The target is a YCII-related protein from Mycobacteriales. Its binding site consists mainly of helices and adjoining loops, and the binder is an antibody Fv.

Target sequence: MHYALLLNNAEPEPGDVPEQVIREMQEAMAAYTEALHSAGVFVAAEIMEPIAQTKTVTRRDGELRVQDGPFAETRESLAGVFVIDVPDEDAALAWAERHPATQYAVLEVRRVAASCVDGSWAS

Starting design: VH: QITLKESGPTLVKPTQTLTLTCTVSGFSLYIANVHWIRQPPGKALEWLGVIWFNDDKDYNAAFMSRLTITKDNSKNQVVLTMNNMDPVDTATYYCARALYIGGAIGYWGQGTLVTVSS VL: DIQMTQSPSSLSASVGDRVTITCKASQDIINLLAWYQQKPGKAPKLLIYDASNRFTGVPDRFSGSGYGTDFTFTISSLQPEDIATYFCQQYRSLPWTFGQGTKLEIK

Co-folded model of the target and the binder:
């Protein structure tokens, strides 16, 4: 079964994260990803650009609108996603517990209802 | 360079309140968790508590009635307050930050010895 | 709370010797165990995290192994500068708990 690990964090002020801390986070992510791969449960991982680069697309009164910024302003926003293939929710929660992002962000665990791989949908 | 430094009084009388300040540099308290840990002379380390990046707190149950941990993210300061000090609370007090890899403690302050006596 | 029981409490060895220290958790901690070196009057230094991974800058002679409840720390060839107290720590659950330490001396 696929589970999504959704990373949500508050973004620090631009330029406030020292390069040493960025490297430490990158090393932790690399080590965690290697552990997922070695266990055969890794599907995908994506880390988002800062929320300031968000475009919002809506349709209002039959017109398509594209606006800069997120739909709603919040203190925490989606920063990344991991998808893993594990037998059940307990296994997904065990991997989430070890995720380096739990040290600085909120991790949501959600079962994937359907996936599309190479243009083919599956559930 | 990541650093933590404890400051505060080194001598406290029984029943008094201890206040220690941890000043951090090289990382942001908005995205980090700071732990307080103490070591009585010649004894094992004891974990006291943590203040999380989002201001949530957890305290060791053995101390939770006497502990308060607060922080000011913009001042890079974490403050430990411990009420009703007793001679058995004599220890070196550390503030510390865990690694993002695994959560082991990679960064320790130098520690400050707090002596509790009349 | 998870108790960490460390043995031996002290040991004496010669330069070049292989040194082994063990740590036992009262509950399953998976691999969420660290080893520290502490010299008198100094803060602890992290050597090993996640049971077996050396921290940055730690010499190859230091190693760790274990999973679950039983953990081993090894110095493959003891050096004069390795005189210190060594202790383990679990970080699976709060409160974090530490072993009582092993005082290592060179004879």
């Amino acid at each position: 079964m696929h589970y999504a690990l959704l990373l949500n964090n508050a973004e620090p002020e631009p330029g406030d994260v020292p390069e040493q801390v960025i490297r430490e986070m990158q090393e932790a992510m690399a080590a965690y990803t290697e552990a997922l791969h070695s266990a055969g449960v890794f599907v995908a991982a994506e880390i988002m650009e800062p929320i300031a680069q968000t475009k919002t697309v809506t349709r209002r009164d039959g017109e398509l609108r594209v606006q800069d910024g997120p739909f709603a302003e919040t203190r925490e926003s989606l920063a990344g996603v991991f998808v893993i293939d594990v037998p059940d929710e307990d296994a997904a929660l065990a991997w989430a517990e070890r995720h380096p992002a739990t040290q600085y962000a909120v991790l949501e665990v959600r079962r994937v209802a359907a996936s599309c791989v190479d243009g083919s949908w599956a559930s | 360079q990541i650093t933590l430094k404890e400051s505060g009084p080194t001598l406290v009388k029984p029943t008094q309140t201890l206040t220690l300040t941890c000043t951090v540099s090289g990382f942001s308290l908005y995205i980090a968790n700071v732990h307080w840990i103490r070591q009585p002379p010649g004894k094992a380390l004891e974990w006291l508590g943590v203040i999380w990046f989002n201001d949530d707190k957890d305290y060791n149950a053995a101390f939770m009635s006497r502990l308060t941990i607060t922080k000011d993210n913009s001042k890079n300061q974490v403050v430990l307050t411990m009420n009703n000090m007793d001679p058995v609370d004599t220890a070196t007090y550390y503030c510390a930050r865990a690694l993002y890899i695994g959560g082991a403690i990679g960064y320790w302050g130098q520690g400050t010895l707090v002596t509790v006596s009349s | 709370d998870i108790q960490m029981t460390q043995s031996p409490s002290s040991l004496s060895a010669s330069v070049g010797d292989r040194v082994t220290i063990t740590c036992k958790a009262s509950q399953d901690i998976i691999n969420l165990l660290a080893w520290y070196q502490q010299k008198p009057g100094k803060a602890p230094k992290l050597l090993i995290y996640d049971a077996s991974n050396r921290f940055t800058g730690v010499p190859d002679r230091f190693s760790g192994s274990g999973y679950g409840t039983d953990f081993t720390f090894t110095i493959s060839s003891l050096q004069p500068e390795d005189i210190a107290t060594y202790f383990c720590q679990q970080y699976r659950s709060l409160p974090w708990t530490f072993g009582q330490g092993t005082k290592l001396e060179i004879k």

All structures and binding effects described here come from computation, and none has been measured. Numbering is sequential along each chain rather than by an antibody scheme.

In the starting model, VH Arg97 forms a salt bridge with target Glu24, and VL Arg92 forms one with target Glu97. VH Tyr100, in CDR-H3, lies against target Glu24, Met25, Gln103 and Tyr104. Each step modifies the best design so far, called the parent sequence, and is compared with it.

## Step 1: VH 27 and 33

In CDR-H1, VH phenylalanine 27 changes to isoleucine and VH asparagine 33 to histidine. The phenylalanine grazes target Pro18 and Val21, and the asparagine hydrogen-bonds to the backbone of target Gln103. Predicted binding goes down, and the parent sequence stands. No reliable bound structure emerges. Histidine may fit the hydrogen bond poorly, but either substitution could be responsible.

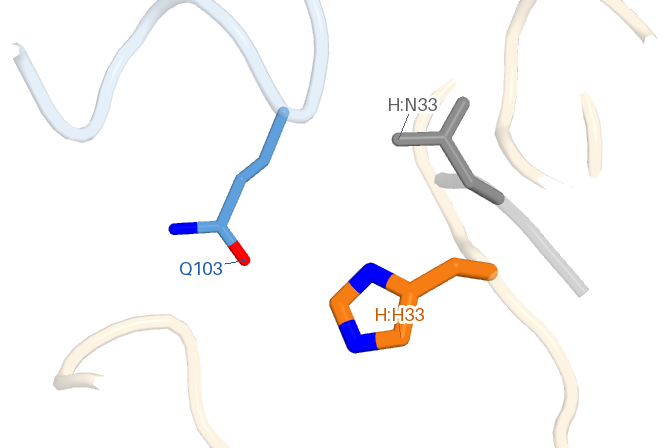
VH asparagine 33 to histidine is shown beside target Gln103, with the old side chain gray, the new one orange and the target blue. Each close-up shows one of several predicted models, with close polar atoms joined by dashes; only those that persist from model to model count as bonds in the text.

## Step 2: VH 33 and 53

VH asparagine 33 to aspartate is paired with VH phenylalanine 53 to arginine. The asparagine bonds to the target Gln103 backbone, while the phenylalanine, in CDR-H2, rests on target Tyr104 and Ala105. The pair yields a binder predicted to grip far less firmly than the parent sequence, and it is dropped. Its placement is uncertain, but aspartate lacks the amide hydrogen-bond donor, and arginine may be too polar for the ring's site.

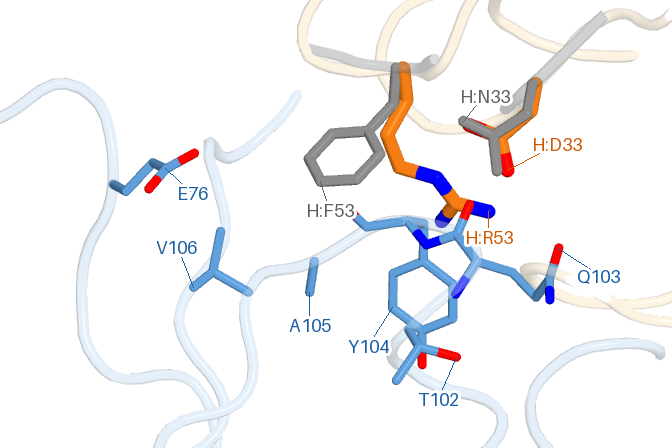
VH phenylalanine 53 to arginine and asparagine 33 to aspartate are overlaid on the parent pose near target Gln103, Tyr104 and Ala105.

## Step 3: VH 32 and 99

This step changes VH alanine 32 to serine and VH leucine 99 to phenylalanine. Both original residues lightly touch target Gln103, and the leucine also brushes target Glu24. The variant's affinity is estimated to be far lower than that of the parent sequence, which is retained. The complex cannot be modelled with confidence. One possibility is that the rigid ring crowds CDR-H3.

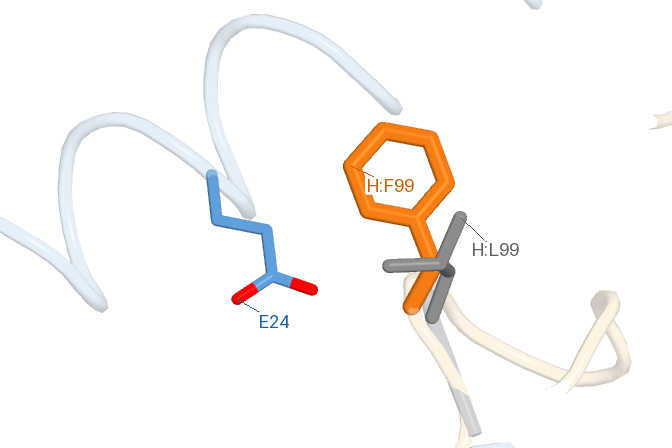
VH leucine 99 to phenylalanine is overlaid on the parent pose beside target Glu24.

## Step 4: VH 33 and 98

VH asparagine 33 to histidine now accompanies VH alanine 98 to aspartate. The asparagine bonds to the target Gln103 backbone, and the alanine just reaches target Glu24 and Gln103. If both substitutions are made, predicted binding falls sharply, so neither is kept. There is no dependable pose, though the aspartate might be repelled by target Glu24.

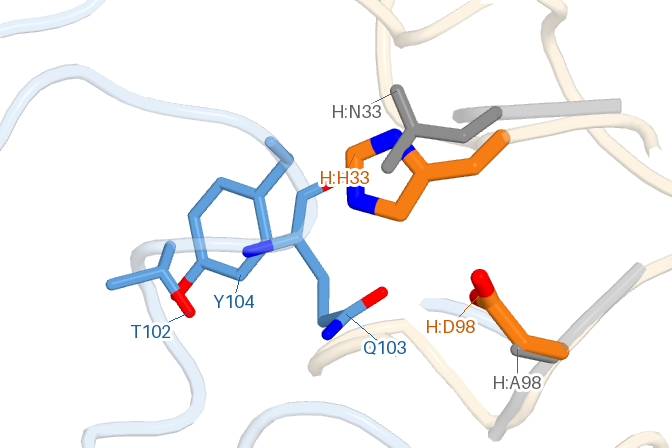
VH asparagine 33 to histidine and alanine 98 to aspartate are overlaid on the parent pose near target Thr102, Gln103 and Tyr104.

## Step 5: VH 30 and 53

The substitutions are VH tyrosine 30 to phenylalanine and VH phenylalanine 53 to alanine. VH Tyr30 has no persistent target contact, whereas VH Phe53 covers target Tyr104 and Ala105. They are expected to leave the binder much less able to bind, and they are discarded. No trustworthy arrangement is found, and losing the ring at VH 53 is the likelier cause.

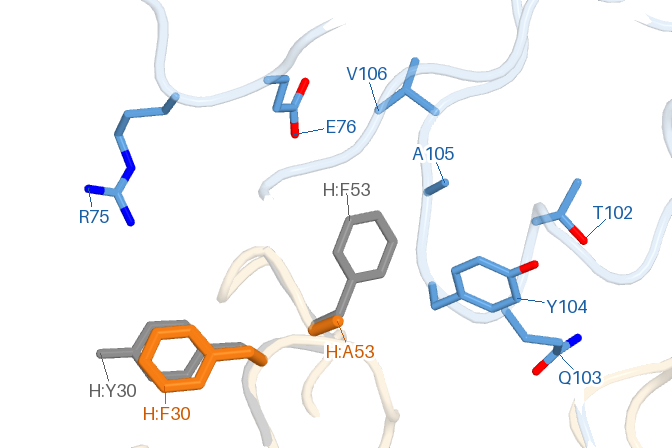
VH phenylalanine 53 to alanine and tyrosine 30 to phenylalanine are overlaid on the parent pose with target Arg75, Glu76, Tyr104 and Ala105.

## Step 6: VH 53 and VL 32

VH phenylalanine 53 to tryptophan is combined with VL leucine 32 to valine, in CDR-L1. The phenylalanine rests on target Tyr104 and Ala105, and the leucine makes no lasting contact. Predicted binding goes up, and the variant becomes the parent sequence.

The tryptophan spans target Gln103 through Val106, the valine meets target Arg98, and VH Ile31 gains contact with target Tyr104. The larger ring plausibly buries more surface, although the valine may also contribute.

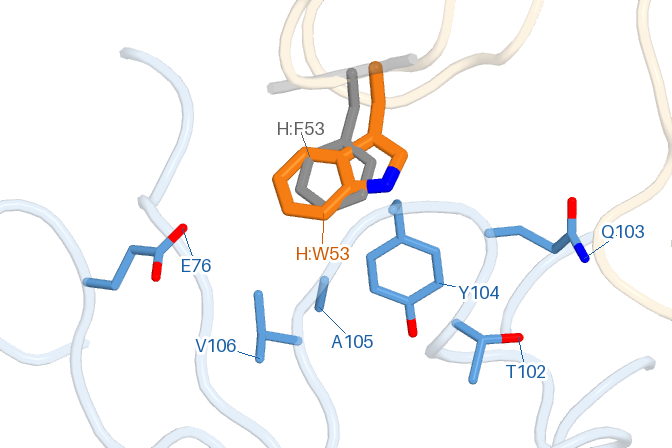
VH phenylalanine 53 to tryptophan is shown with target Glu76 and Thr102 through Val106.

## Step 7: VH 97 and 98

In CDR-H3, VH arginine 97 changes to histidine and VH alanine 98 to serine. The arginine pairs with target Glu24, and the alanine grazes target Gln103. This yields a binder predicted to hold the target far less firmly, so the parent sequence remains. The bound geometry is unresolved, but histidine, shorter and mostly neutral, probably cannot preserve the salt bridge.

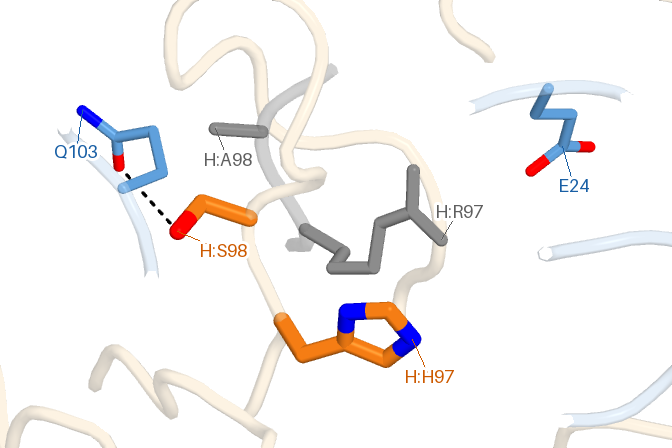
VH arginine 97 to histidine and alanine 98 to serine are shown with target Glu24 and Gln103.

## Step 8: VH 31 and VL 91

VH isoleucine 31 to tyrosine comes with VL tyrosine 91 to histidine, in CDR-L3. The isoleucine contacts target Val17, Met25 and Tyr104, while VL Tyr91 brushes target Arg98. Estimated affinity is close to that of the parent sequence, which stays in place.

VH Tyr31 hydrogen-bonds to the target Ala10 backbone and lies against target Pro12 and Val17, while the histidine has no stable contact. The new interactions may simply offset those surrendered.

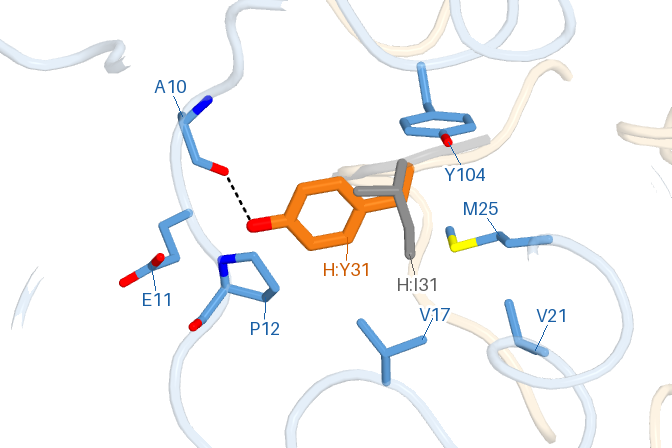
VH isoleucine 31 to tyrosine is shown among target Ala10, Pro12, Val17, Met25 and Tyr104.

## Step 9: VH 103 and 107

This step changes VH glycine 103 to proline and VH tyrosine 107 to phenylalanine, both in CDR-H3. The glycine skims target Gln103, and the tyrosine skims target Gln20 and Glu24. If both are made, predicted binding stays about level, and neither is carried forward. The proline settles against target Gln103 and the phenylalanine still grazes target Glu24, apparently with little net benefit.

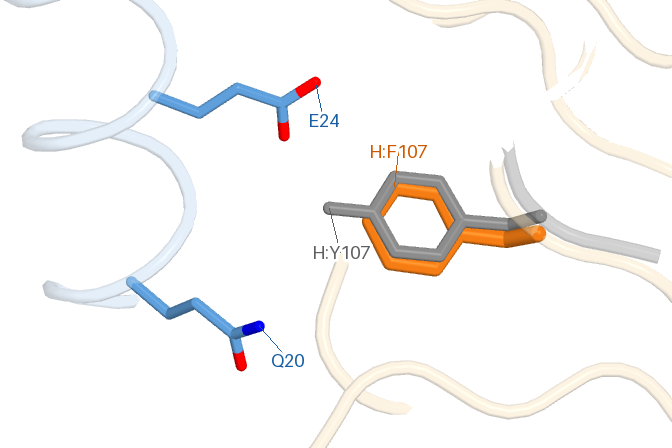
VH tyrosine 107 to phenylalanine is shown near target Gln20 and Glu24.

## Step 10: VH 98 and 103

VH alanine 98 to valine is paired with VH glycine 103 to glutamine. Both original residues make only marginal contact with target Gln103. The pair is expected to leave the binder better able to bind, and it enters the parent sequence.

Both new side chains press against target Gln103. The new glutamine also hydrogen-bonds to that residue and to the backbone of target Arg98 and His99. These additions appear to outweigh a lost contact between VH Tyr100 and target Val21, though their separate effects are unknown.

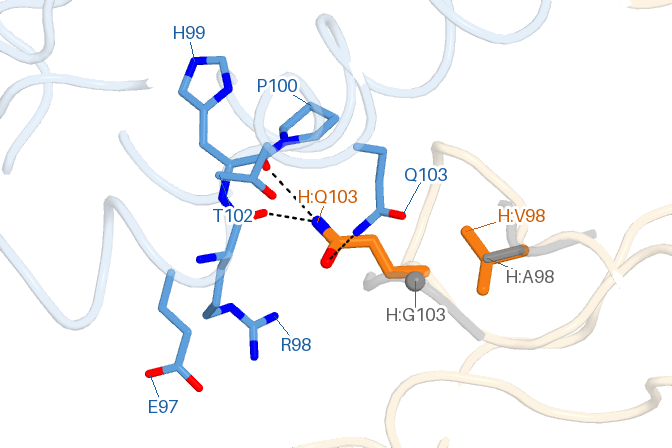
VH glycine 103 to glutamine and alanine 98 to valine are shown with target Arg98, His99 and Gln103.

## Step 11: VH 53 and 103

The substitutions are VH tryptophan 53 to phenylalanine and VH glutamine 103 to glycine. The tryptophan now covers target Gln103 through Ala105, and the glutamine bonds to target Arg98, His99 and Gln103. Predicted binding goes down, leaving the parent sequence unchanged. Phenylalanine reaches the same residues as tryptophan, but glycine only skims target Gln103. The missing hydrogen bonds probably matter, and the smaller ring may too.

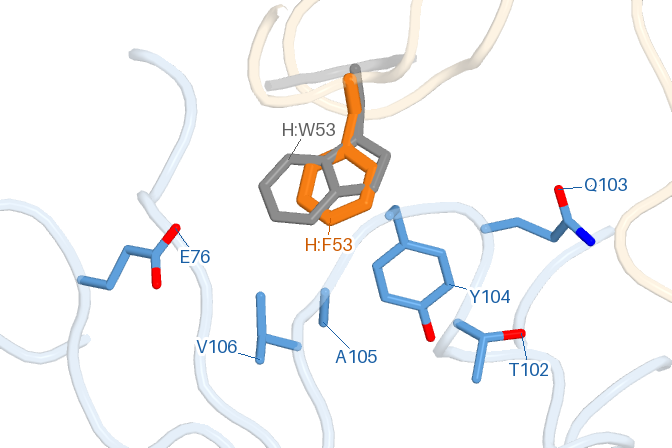
VH tryptophan 53 to phenylalanine is shown against target Gln103, Tyr104 and Ala105.

## Step 12: VH 53 and 107

VH tryptophan 53 to leucine accompanies VH tyrosine 107 to phenylalanine. The tryptophan covers target Gln103 through Ala105, and the tyrosine brushes target Gln20 and Glu24. The resulting binder is predicted to grip less firmly than the parent sequence and is set aside.

Leucine retains only target Tyr104 and Ala105, and the phenylalanine grazes target Glu24. VH Ile31 loses target Tyr104, and VH Asn33 loses its hydrogen bonds to target Gln103. Because the VH 107 substitution is tolerated in step 9, leucine is the likelier cause.

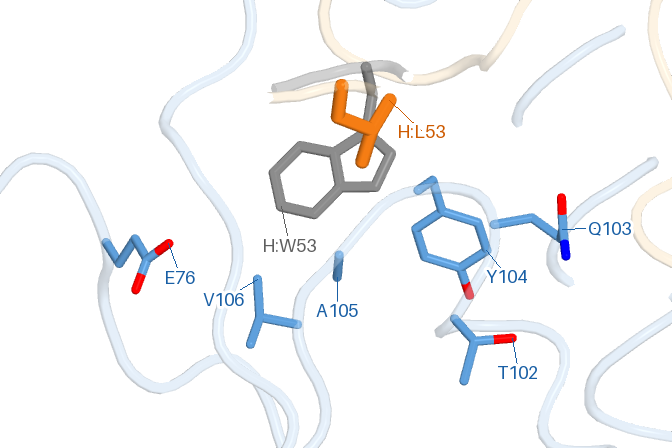
VH tryptophan 53 to leucine is shown against target Gln103, Tyr104 and Ala105.

## Step 13: VH 32 and 53

VH alanine 32 changes to proline and VH tryptophan 53 to phenylalanine. The alanine just reaches target Gln103, and the tryptophan lies along target Gln103 through Ala105. The variant's affinity is estimated to be lower than that of the parent sequence, which is kept. Phenylalanine preserves the same partners, while proline has no consistent contact. Reduced ring area or a distorted CDR-H1 could be responsible, but the contacts do not settle this.

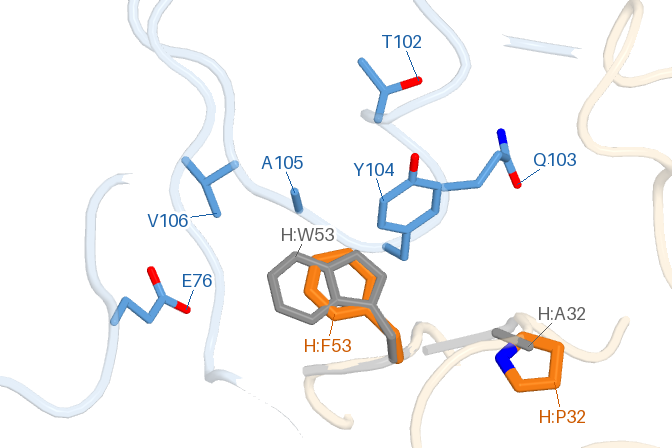
VH tryptophan 53 to phenylalanine and alanine 32 to proline are shown with target Gln103, Tyr104 and Ala105.

## Step 14: VH 99 and VL 91

VH leucine 99 to alanine is combined with VL tyrosine 91 to histidine. The leucine grazes target Glu24, and the tyrosine now has no persistent contact. If both are made, predicted binding goes up, and the variant becomes the parent sequence.

Alanine still grazes target Glu24, and histidine brushes target Arg98. VH Tyr107 now rests against target Glu24, while VH Ile31 loses target Tyr104 and VH Gln103 loses its bond to target His99. These contacts do not clearly explain the gain, although a smaller residue may let CDR-H3 settle more easily.

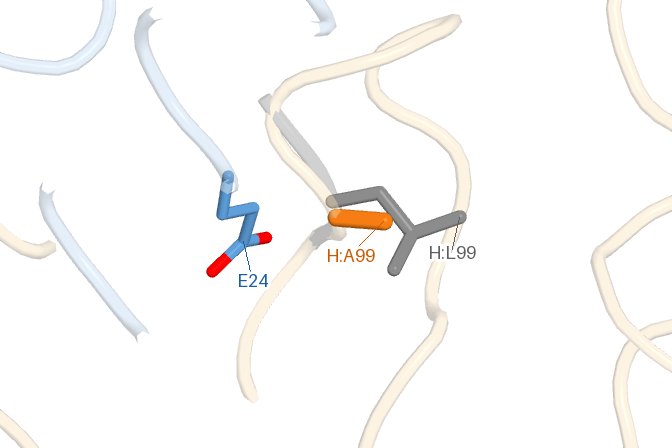
VH leucine 99 to alanine is shown beside target Glu24.

## Step 15: VH 102 and VL 92

This step changes VH glycine 102 to proline and VL arginine 92 to lysine. The glycine backbone hydrogen-bonds to target Arg98, and the arginine forms the salt bridge with target Glu97. The pair is expected to leave the binder far less able to bind and is not adopted. No reliable complex is obtained. Proline may distort the loop, and lysine, though still positive, may lack arginine's reach.

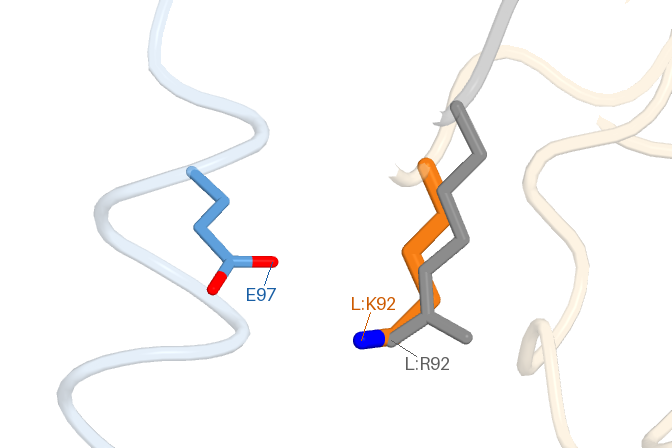
VL arginine 92 to lysine is shown beside target Glu97.

## The resulting design

The best design is the step 14 variant, which carries VH Trp53, Val98, Ala99 and Gln103 with VL Val32 and His91. It is predicted to bind far better than the start, with moderate confidence in the modelled interface.

Final design: VH: QITLKESGPTLVKPTQTLTLTCTVSGFSLYIANVHWIRQPPGKALEWLGVIWWNDDKDYNAAFMSRLTITKDNSKNQVVLTMNNMDPVDTATYYCARVAYIGQAIGYWGQGTLVTVSS VL: DIQMTQSPSSLSASVGDRVTITCKASQDIINVLAWYQQKPGKAPKLLIYDASNRFTGVPDRFSGSGYGTDFTFTISSLQPEDIATYFCQQHRSLPWTFGQGTKLEIK

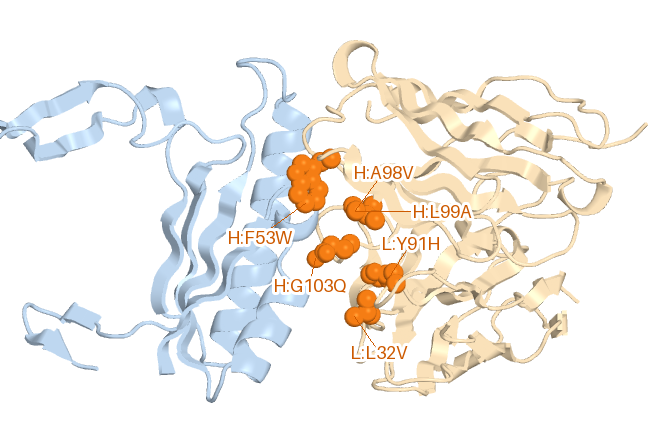
The whole final complex shows the target in pale blue, the binder in pale orange and the side chains that differ from the start as orange spheres.

The predictions favor a binder that surrounds target Gln103 and Tyr104. This involves a large aromatic at VH 53, preferably tryptophan, hydrogen-bonding amides at VH 33 and 103, and a compact hydrophobic residue at VH 98. VH Tyr100 and Ile101, neither varied here, extend the packing along the target helix from Glu24 to Ala31. Complementary charges complete the interface: VH Arg97 pairs with target Glu24, VL Arg92 with target Glu97, and VL Asp50 with target Arg98.

Because the substitutions come in pairs, preferences at single positions remain inferences. With that limit, the predictions favor keeping both salt-bridging arginines and VH Asn33. They argue against a smaller or charged side chain at VH 53, an acid at VH 98, a bulky ring at VH 99, and proline at VH 32 or 102.